The target is the ASCH domain-containing protein from Acidithiobacillus, and the binder is a 73-residue minibinder.

Target sequence: MPNSQKLLTQKRKEHPILFNSEMINAILSGRKTVTRRIAKGDLLKSPAGKPGDVLWVRETWMDLANTGIYDADGKPQRYAYGANCLPGSASDEARKDFGLKWKPSIHMPRDVCRLLLEVTDVRLERLQDISPEEARAEGCPTASLKDPVGWYRSLWQSIHGQASWDVDLNVWVIHFEVLR

Starting binder sequence: MFLIKVKNEEIEYKLYEQFSLYLEEQDIELAPDQEDSEGEELEDGSYIIEFEDKDGEEIELKISKNGTVTRLK

A model of the two together, with the target as the first chain:
Amino acid sequence: MPNSQKLLTQKRKEHPILFNSEMINAILSGRKTVTRRIAKGDLLKSPAGKPGDVLWVRETWMDLANTGIYDADGKPQRYAYGANCLPGSASDEARKDFGLKWKPSIHMPRDVCRLLLEVTDVRLERLQDISPEEARAEGCPTASLKDPVGWYRSLWQSIHGQASWDVDLNVWVIHFEVLR
Amino acid sequence: MFLIKVKNEEIEYKLYEQFSLYLEEQDIELAPDQEDSEGEELEDGSYIIEFEDKDGEEIELKISKNGTVTRLK
């Protein structure tokens, strides 16, 4: 077994990546194992690096310091995550009772990150080459399984605009597994 | 930290998610130490957000009620 000094000096490269709360929940449930990002400029360099690299997930979050909120173990709860406190849930109602505000995922520091992913494969593909199986692996909800590509097209258009699907851009297709 | 002041709490969550995703997808870095945005809410429930990127370029986004992001400037 390598000594701890060696392991620290051979640390995997980490890259930040953002997901909305629906995609976070899809990852946590095992439905989502792949994501697509527009390939810009240099087609030789993916935003997720290479297989073996780590993606640290940024998500909508809240700092609970000094709130008096405790977790199930009776310890002060340090952070809340939007994926666990969706609007209208009992947890969201409690948040409002304390007058707390969500913080955007783009501002989430590495110390707050709870979800790490290992990159297992990276490929460059055309957007519209996505298969029904790959659309399911993008996190397709049960209600949309009859037409997972149609679901994914709608998701893509909600992020990138109505015309973005027909352009059929090159995308990095990034496969991953949850590390913790 | 650049924040967006949102009067309607029902859409605050969605607006923050779509804003953050747009910045990541477009590879936009915010100018450091800029003041929080006074988001302009339109009658249809959309928000107009103005900010600067790291190069001082002023950017204006419209984020619709359903979450669609449109760059206006």

Every structure and every verdict on binding here was computed, with a model judging how convincing each interface looked, and nothing was measured in a lab.

## Design 1: F2Y

The first edit replaced F2, in the loop at the binder's N-terminus, with Y. F2 touched the target through its own backbone, which hydrogen-bonded to the target's H107.

By the model, the edited design was less likely to bind. It gave no trustworthy placement for Y2, so there are no new contacts to read. Since the known contact came from the backbone and not the ring, the contacts don't explain why an added hydroxyl would hurt.

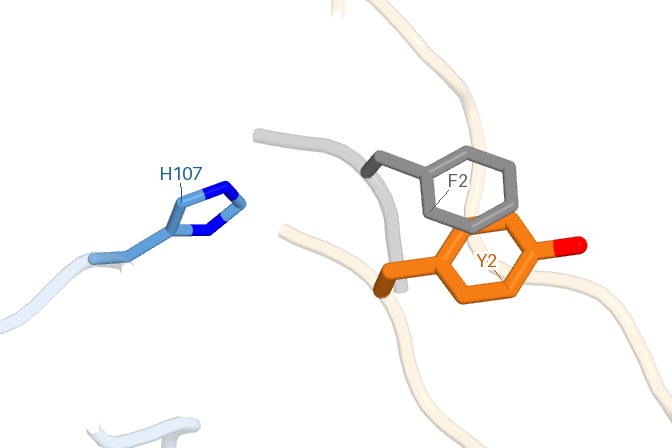
F2Y on the binder, with the old side chain in gray, the new one in orange and the target's H107 in blue. Only one of the repeated predictions is pictured each time, with dashes for its possible hydrogen bonds; only those that persist from model to model count as bonds in the text.

## Design 2: E24R

The template was still the starting design. E24 sits on the binder's first helix, where it formed a salt bridge with the target's R37, hydrogen-bonded through its side chain to the backbone of L18, and lay against I17 and L18. The edit put R there.

Predicted affinity decreased. The model did not place R24 reliably, but the likely reason is charge: R brings a positive group close to the target's R37, where E had brought a negative one.

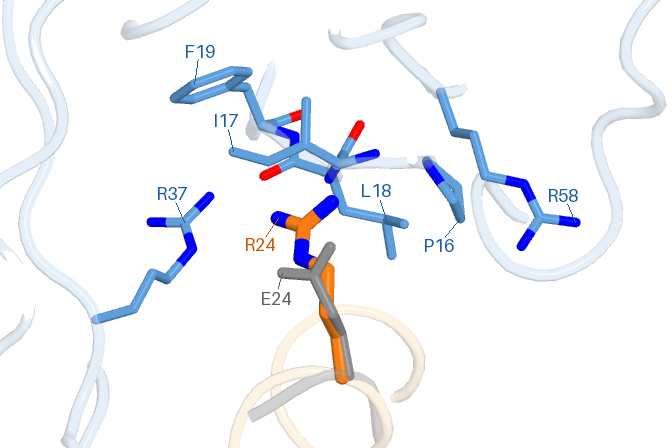
E24R, with the variant laid onto the earlier design's pose, near the target's P16, I17, L18, R37 and R58.

## Design 3: F2L + Y13S + E17H + S20F

Four edits went into the unchanged template together. F2 offered its backbone hydrogen bond to H107. Y13, on the first helix, hydrogen-bonded to the target's S21 and to the backbone of G82, and packed among S21, T60, G82, L86, P87 and W102. E17, one turn along, hydrogen-bonded to S21 and its backbone and rested on N20. S20 hydrogen-bonded to S105 and to the backbones of S105 and I106.

This combination was also less likely to bind, by the model, and none of the four new residues had a dependable position. Swapping Y13 for a small S probably gave up a good deal of packing, but with four edits at once the blame can't be assigned.

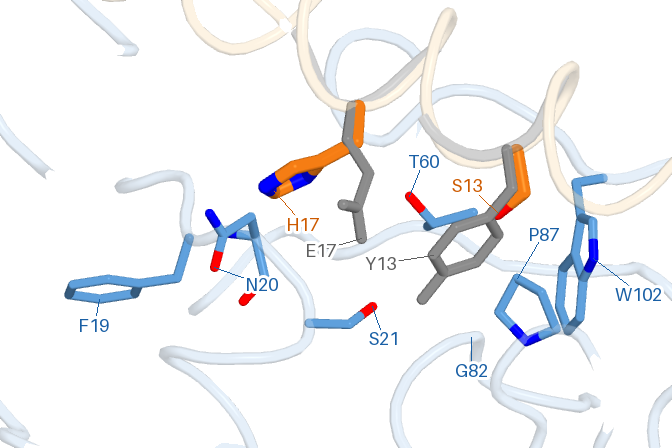
Y13S and E17H, with the variant laid onto the earlier design's pose, near the target's N20, S21, T60, G82, P87 and W102.

## Design 4: E17Y

This edit tested position 17 alone, again on the starting design. E17 made the hydrogen bonds to the target's S21 described above and packed against N20.

Predicted affinity fell once more. Y17 could not be placed with confidence. Y is bulkier than E and lacks its negative charge, so it is probably a poor stand-in for a carboxylate that was hydrogen-bonding to S21.

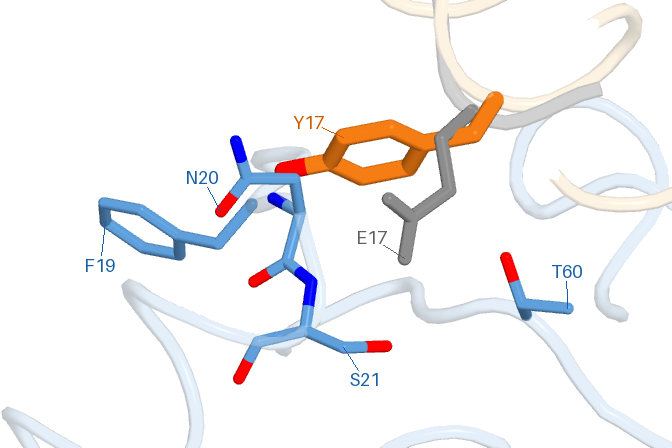
E17Y, with the variant laid onto the earlier design's pose, near the target's N20, S21 and T60.

## Design 5: Y16N

Y16, on the same helix, packed against W102 and P104 in the target. The edit replaced this large aromatic residue with the smaller, polar N.

The model rated the result far more likely to bind, and Y16N was carried forward into the template. N16 itself held no steady contact with the target. Elsewhere, E17 gained a hydrogen bond to T60 and S20 came to pack on L18, while S20 lost its hydrogen bonds to S105 and to the backbones of S105 and I106. That mixed exchange doesn't account for so large a gain; perhaps a smaller residue at 16 let the neighboring side chains settle better.

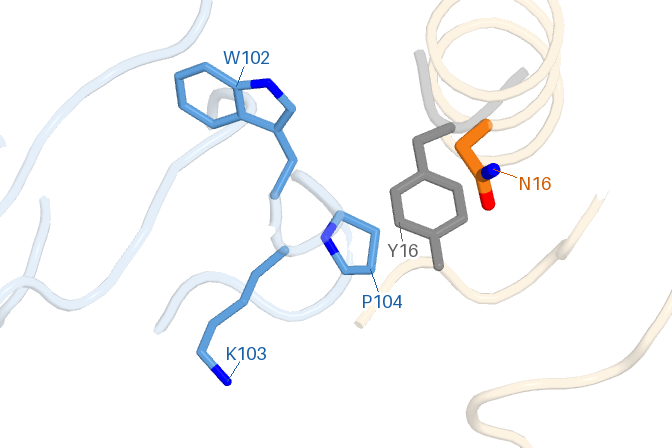
Y16N, near the target's W102, K103 and P104.

## Design 6: E17T

With N16 now in the template, position 17 was edited again, this time to T. E17 was hydrogen-bonding to the target's S21, to the backbone of S21 and to T60, and was packing on N20.

Predicted affinity dropped sharply. No reliable pose emerged for T17. T can form hydrogen bonds, but it is shorter than E and uncharged, so it probably could not replace E17's set of contacts.

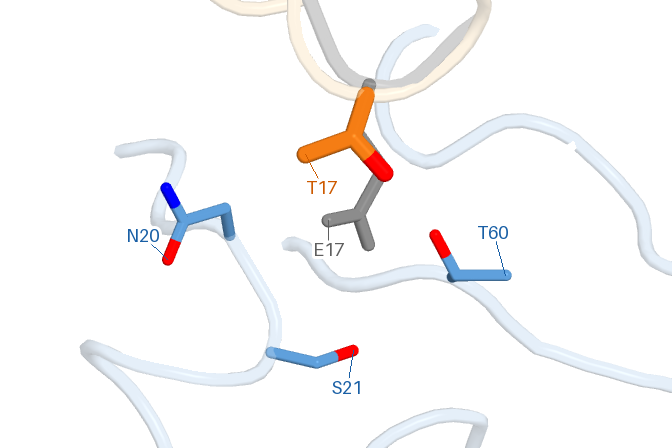
E17T, near the target's N20, S21 and T60.

## Design 7: E17Q + Q18N + L21P + Q26R

All four edits fell on the first helix. E17 had the contacts just listed. Q18 hydrogen-bonded through its side chain to the backbone of the target's S158, L21 packed on L18, and Q26 made only slight contact with K40.

The design was much less likely to bind, by the model, which could not place any of the four replacements firmly. Proline tends to disrupt helices, so L21P is a natural suspect, but nothing here separates it from the other three.

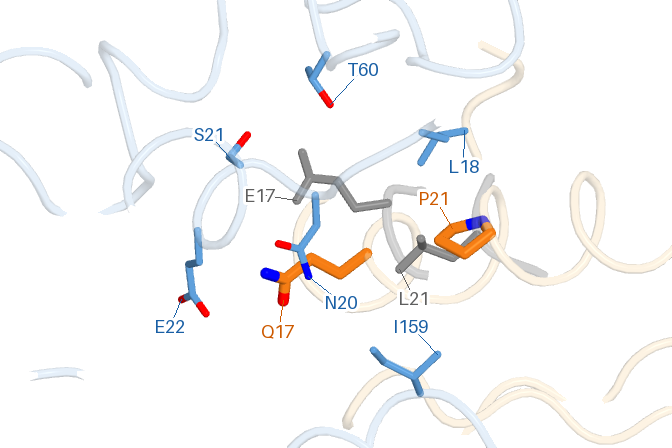
E17Q and L21P, with the variant laid onto the earlier design's pose, near the target's L18, N20, S21, T60 and I159.

## Design 8: L23H

L23, also on the first helix, packed against the target's I106. The edit exchanged this greasy side chain for H.

Predicted affinity was about the same, and the template kept L23. H23 still packed on I106. Around it, the binder's F19 also reached I106, and S20 regained a hydrogen bond to S105 but lost its packing on I106. H is polar but has a ring of fair size, which may be why it could hold the same contact.

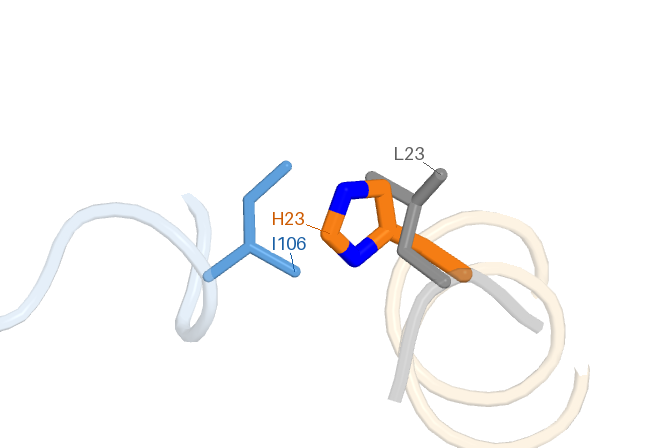
L23H, near the target's I106.

## Design 9: E24F

Position 24 came up again, now with F. In the template, E24 still had its salt bridge with the target's R37, its side-chain hydrogen bond to the backbone of L18, and its packing on L18.

By the model, this design was more likely to bind, and E24F joined Y16N in the template. F24 packed against P16, I17, L18 and I106, and S20 gained a hydrogen bond to the backbone of I106. The likely reason is that a large nonpolar ring suits this mostly nonpolar patch, enough to make up for the lost charge pairing.

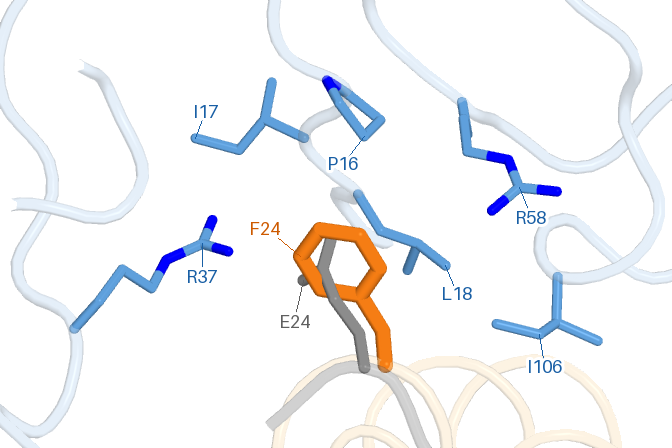
E24F, near the target's P16, I17, L18, R37, R58 and I106.

## Design 10: S20Y

S20 faced the target from the middle of the helix. It packed on L18, S105 and I106 and hydrogen-bonded to S105 and to the backbones of S105 and I106. The edit put a Y in its place.

Predicted affinity decreased greatly, and Y20 had no dependable pose. Size is the simplest explanation: there may be no room for a large ring where a small S sat so close to the target.

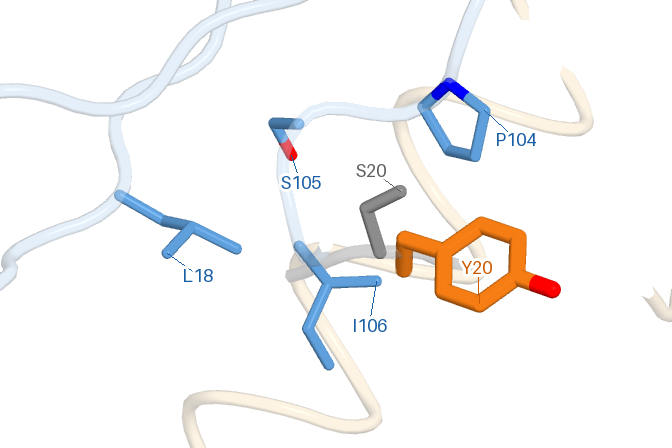
S20Y, near the target's L18, P104, S105 and I106.

## Design 11: F24M

Here the F24 of the current template, packed on P16, I17, L18 and I106, became M, another nonpolar residue.

The model considered this design far less likely to bind. M24 kept its contacts with I17 and L18 but lost P16 and I106, and E17 no longer packed on S21. M is nonpolar but has no ring, and it seems to have covered less of the patch.

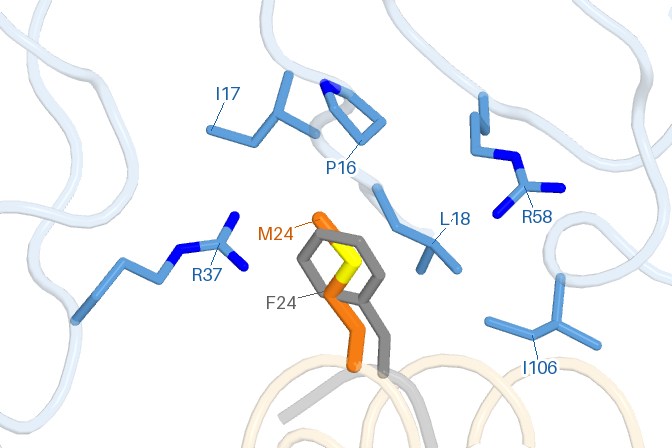
F24M, near the target's P16, I17, L18, R37, R58 and I106.

## Design 12: F24I

The template was unchanged, so F24 again started from its four packing contacts. This time the replacement was I, which is nonpolar, branched and smaller than F.

Predicted affinity again fell by a wide margin. The model settled on no clear position for I24. Like M, I lacks the broad aromatic ring, which may be what this patch favors.

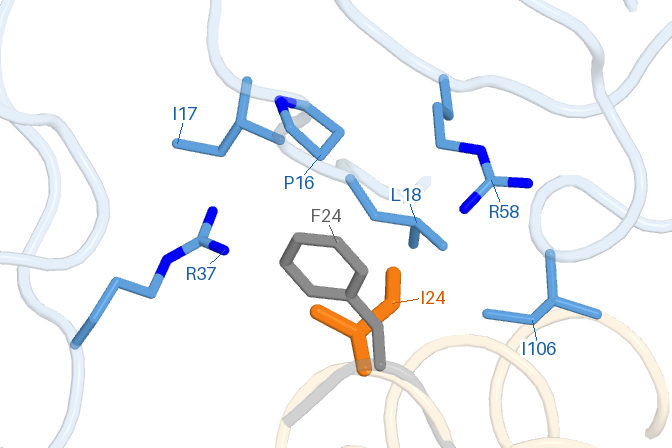
F24I, with the variant laid onto the earlier design's pose, near the target's P16, I17, L18, R37, R58 and I106.

## Design 13: Y13F

Y13 hydrogen-bonded to the target's S21 and packed on S21, T60, G82 and W102. Changing it to F keeps the ring and removes only the hydroxyl.

That small change left the design much less likely to bind, by the model. F13 still packed on T60 and W102, but the hydrogen bond to S21 was gone, along with the packing on S21 and G82. E12 also lost a salt bridge with K101, and N16 lost its packing on P104. The missing hydroxyl is the likely root, since the ring alone did not hold the full set of contacts.

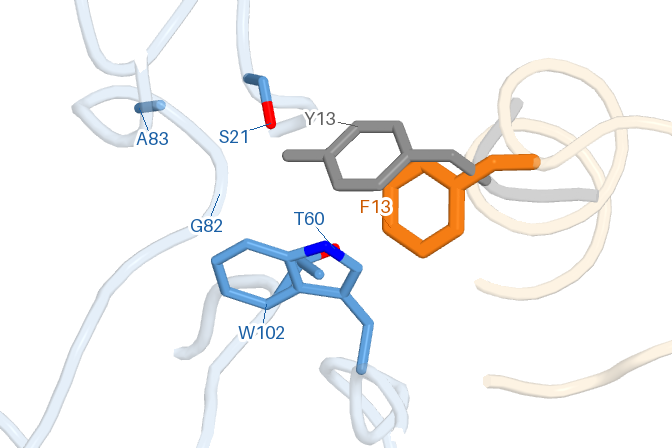
Y13F, near the target's S21, T60, G82, A83 and W102.

## Design 14: E25H

E25, near the end of the first helix, formed a salt bridge with the target's R37, while its backbone hydrogen-bonded to K40. The edit changed it to H.

Predicted affinity barely moved, and E25 stayed in the template. H25 packed on I159 and H160. The binder's F19 gained I106, L21 gained M23 and F24 gained R37, but F24 lost P16 and I106, and S20 lost its hydrogen bond to the backbone of I106. The new packing may roughly have offset the lost charge pairing.

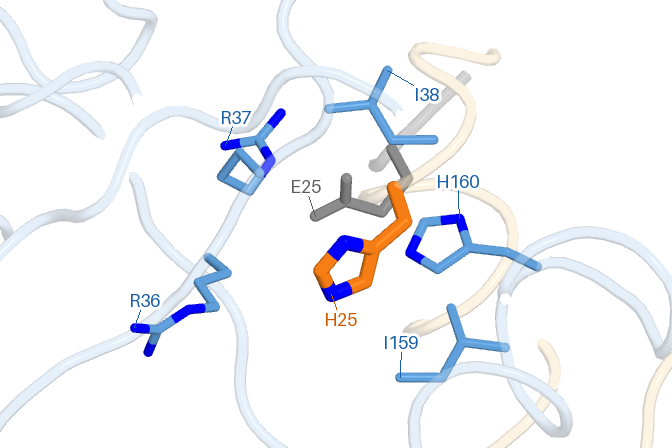
E25H, near the target's R36, R37, I38, I159 and H160.

## Design 15: E9D + G39P + E52K + G67Y

E9, early in the first helix, had a salt bridge with the target's R95. G39, in a loop, and E52, on a strand, had no steady contact with the target. G67, on another strand, just grazed S158. All four changed together.

The design was more likely to bind, by the model, and all four edits entered the template. D9 formed salt bridges with both R95 and K96. P39 and K52 still had no steady contact, and Y67 touched S158 as lightly as G67 had. Elsewhere, E25 packed on R37, T68 packed on S158, and V69 formed a backbone-to-backbone hydrogen bond with S158. D9's acidic group suits that basic pair, but the gain can't be credited to any one edit.

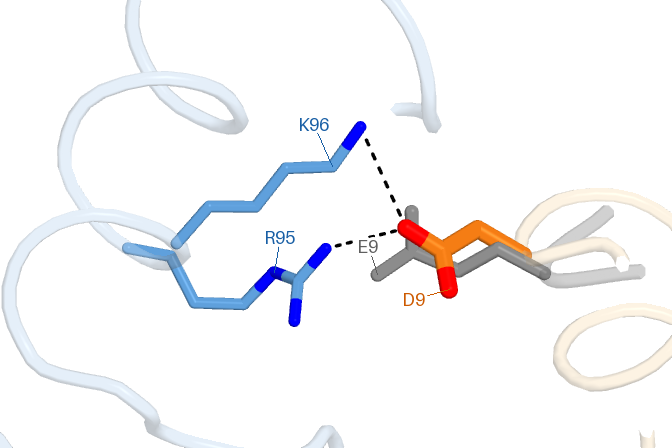
E9D, near the target's R95 and K96.

## The overall best

The last design was the best of all, combining Y16N, E24F, E9D, G39P, E52K and G67Y. The model rated it far more likely to bind than the starting design, with a confident interface.

Final binder sequence: MFLIKVKNDEIEYKLNEQFSLYLFEQDIELAPDQEDSEPEELEDGSYIIEFKDKDGEEIELKISKNYTVTRLK

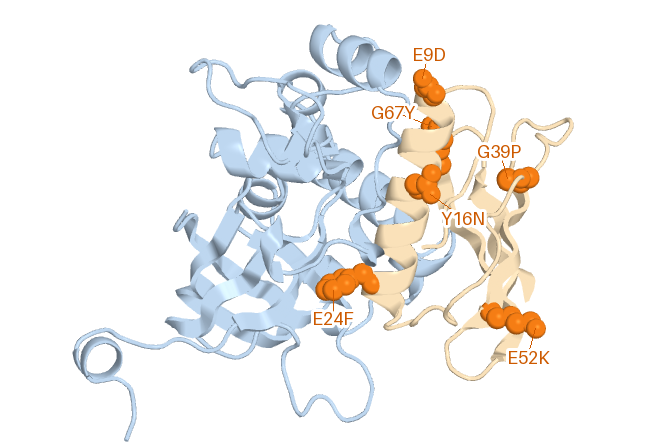
The whole final complex, with the target in pale blue, the binder in pale orange, and the side chains that differ from the start as orange spheres.

## What this target wants from a binder

The predictions favor a binder that lays its first helix across the target, with positions 9, 13, 17, 20, 21, 24 and 25 doing much of the work.

Position 24 wants a large aromatic side chain against P16, I17, L18 and I106. F was predicted to beat E, M and I, and R did worse than E. Position 13 wants Y, with both its ring and its hydroxyl, beside S21, T60, G82 and W102. Position 17 wants E, near S21 and T60: Y and T each lowered predicted affinity alone, while H and Q were tried only alongside other edits.

Position 20 is best kept small. Y was strongly disfavored there, and F appeared only in a losing combination. At position 16, N was strongly preferred to Y, though the contacts don't fully say why. Position 21 packs on L18 and I159 in the final design, so a nonpolar residue seems sensible, and proline is a risk that was never tested alone.

Some positions look tolerant. L or H at 23 and E or H at 25 came out about even. Near R95, K96 and K101, acidic residues at 9 and 12 make sensible charge pairs, although the benefit of D over E at 9 remains unproven. F2 is best left alone, even without a clear explanation.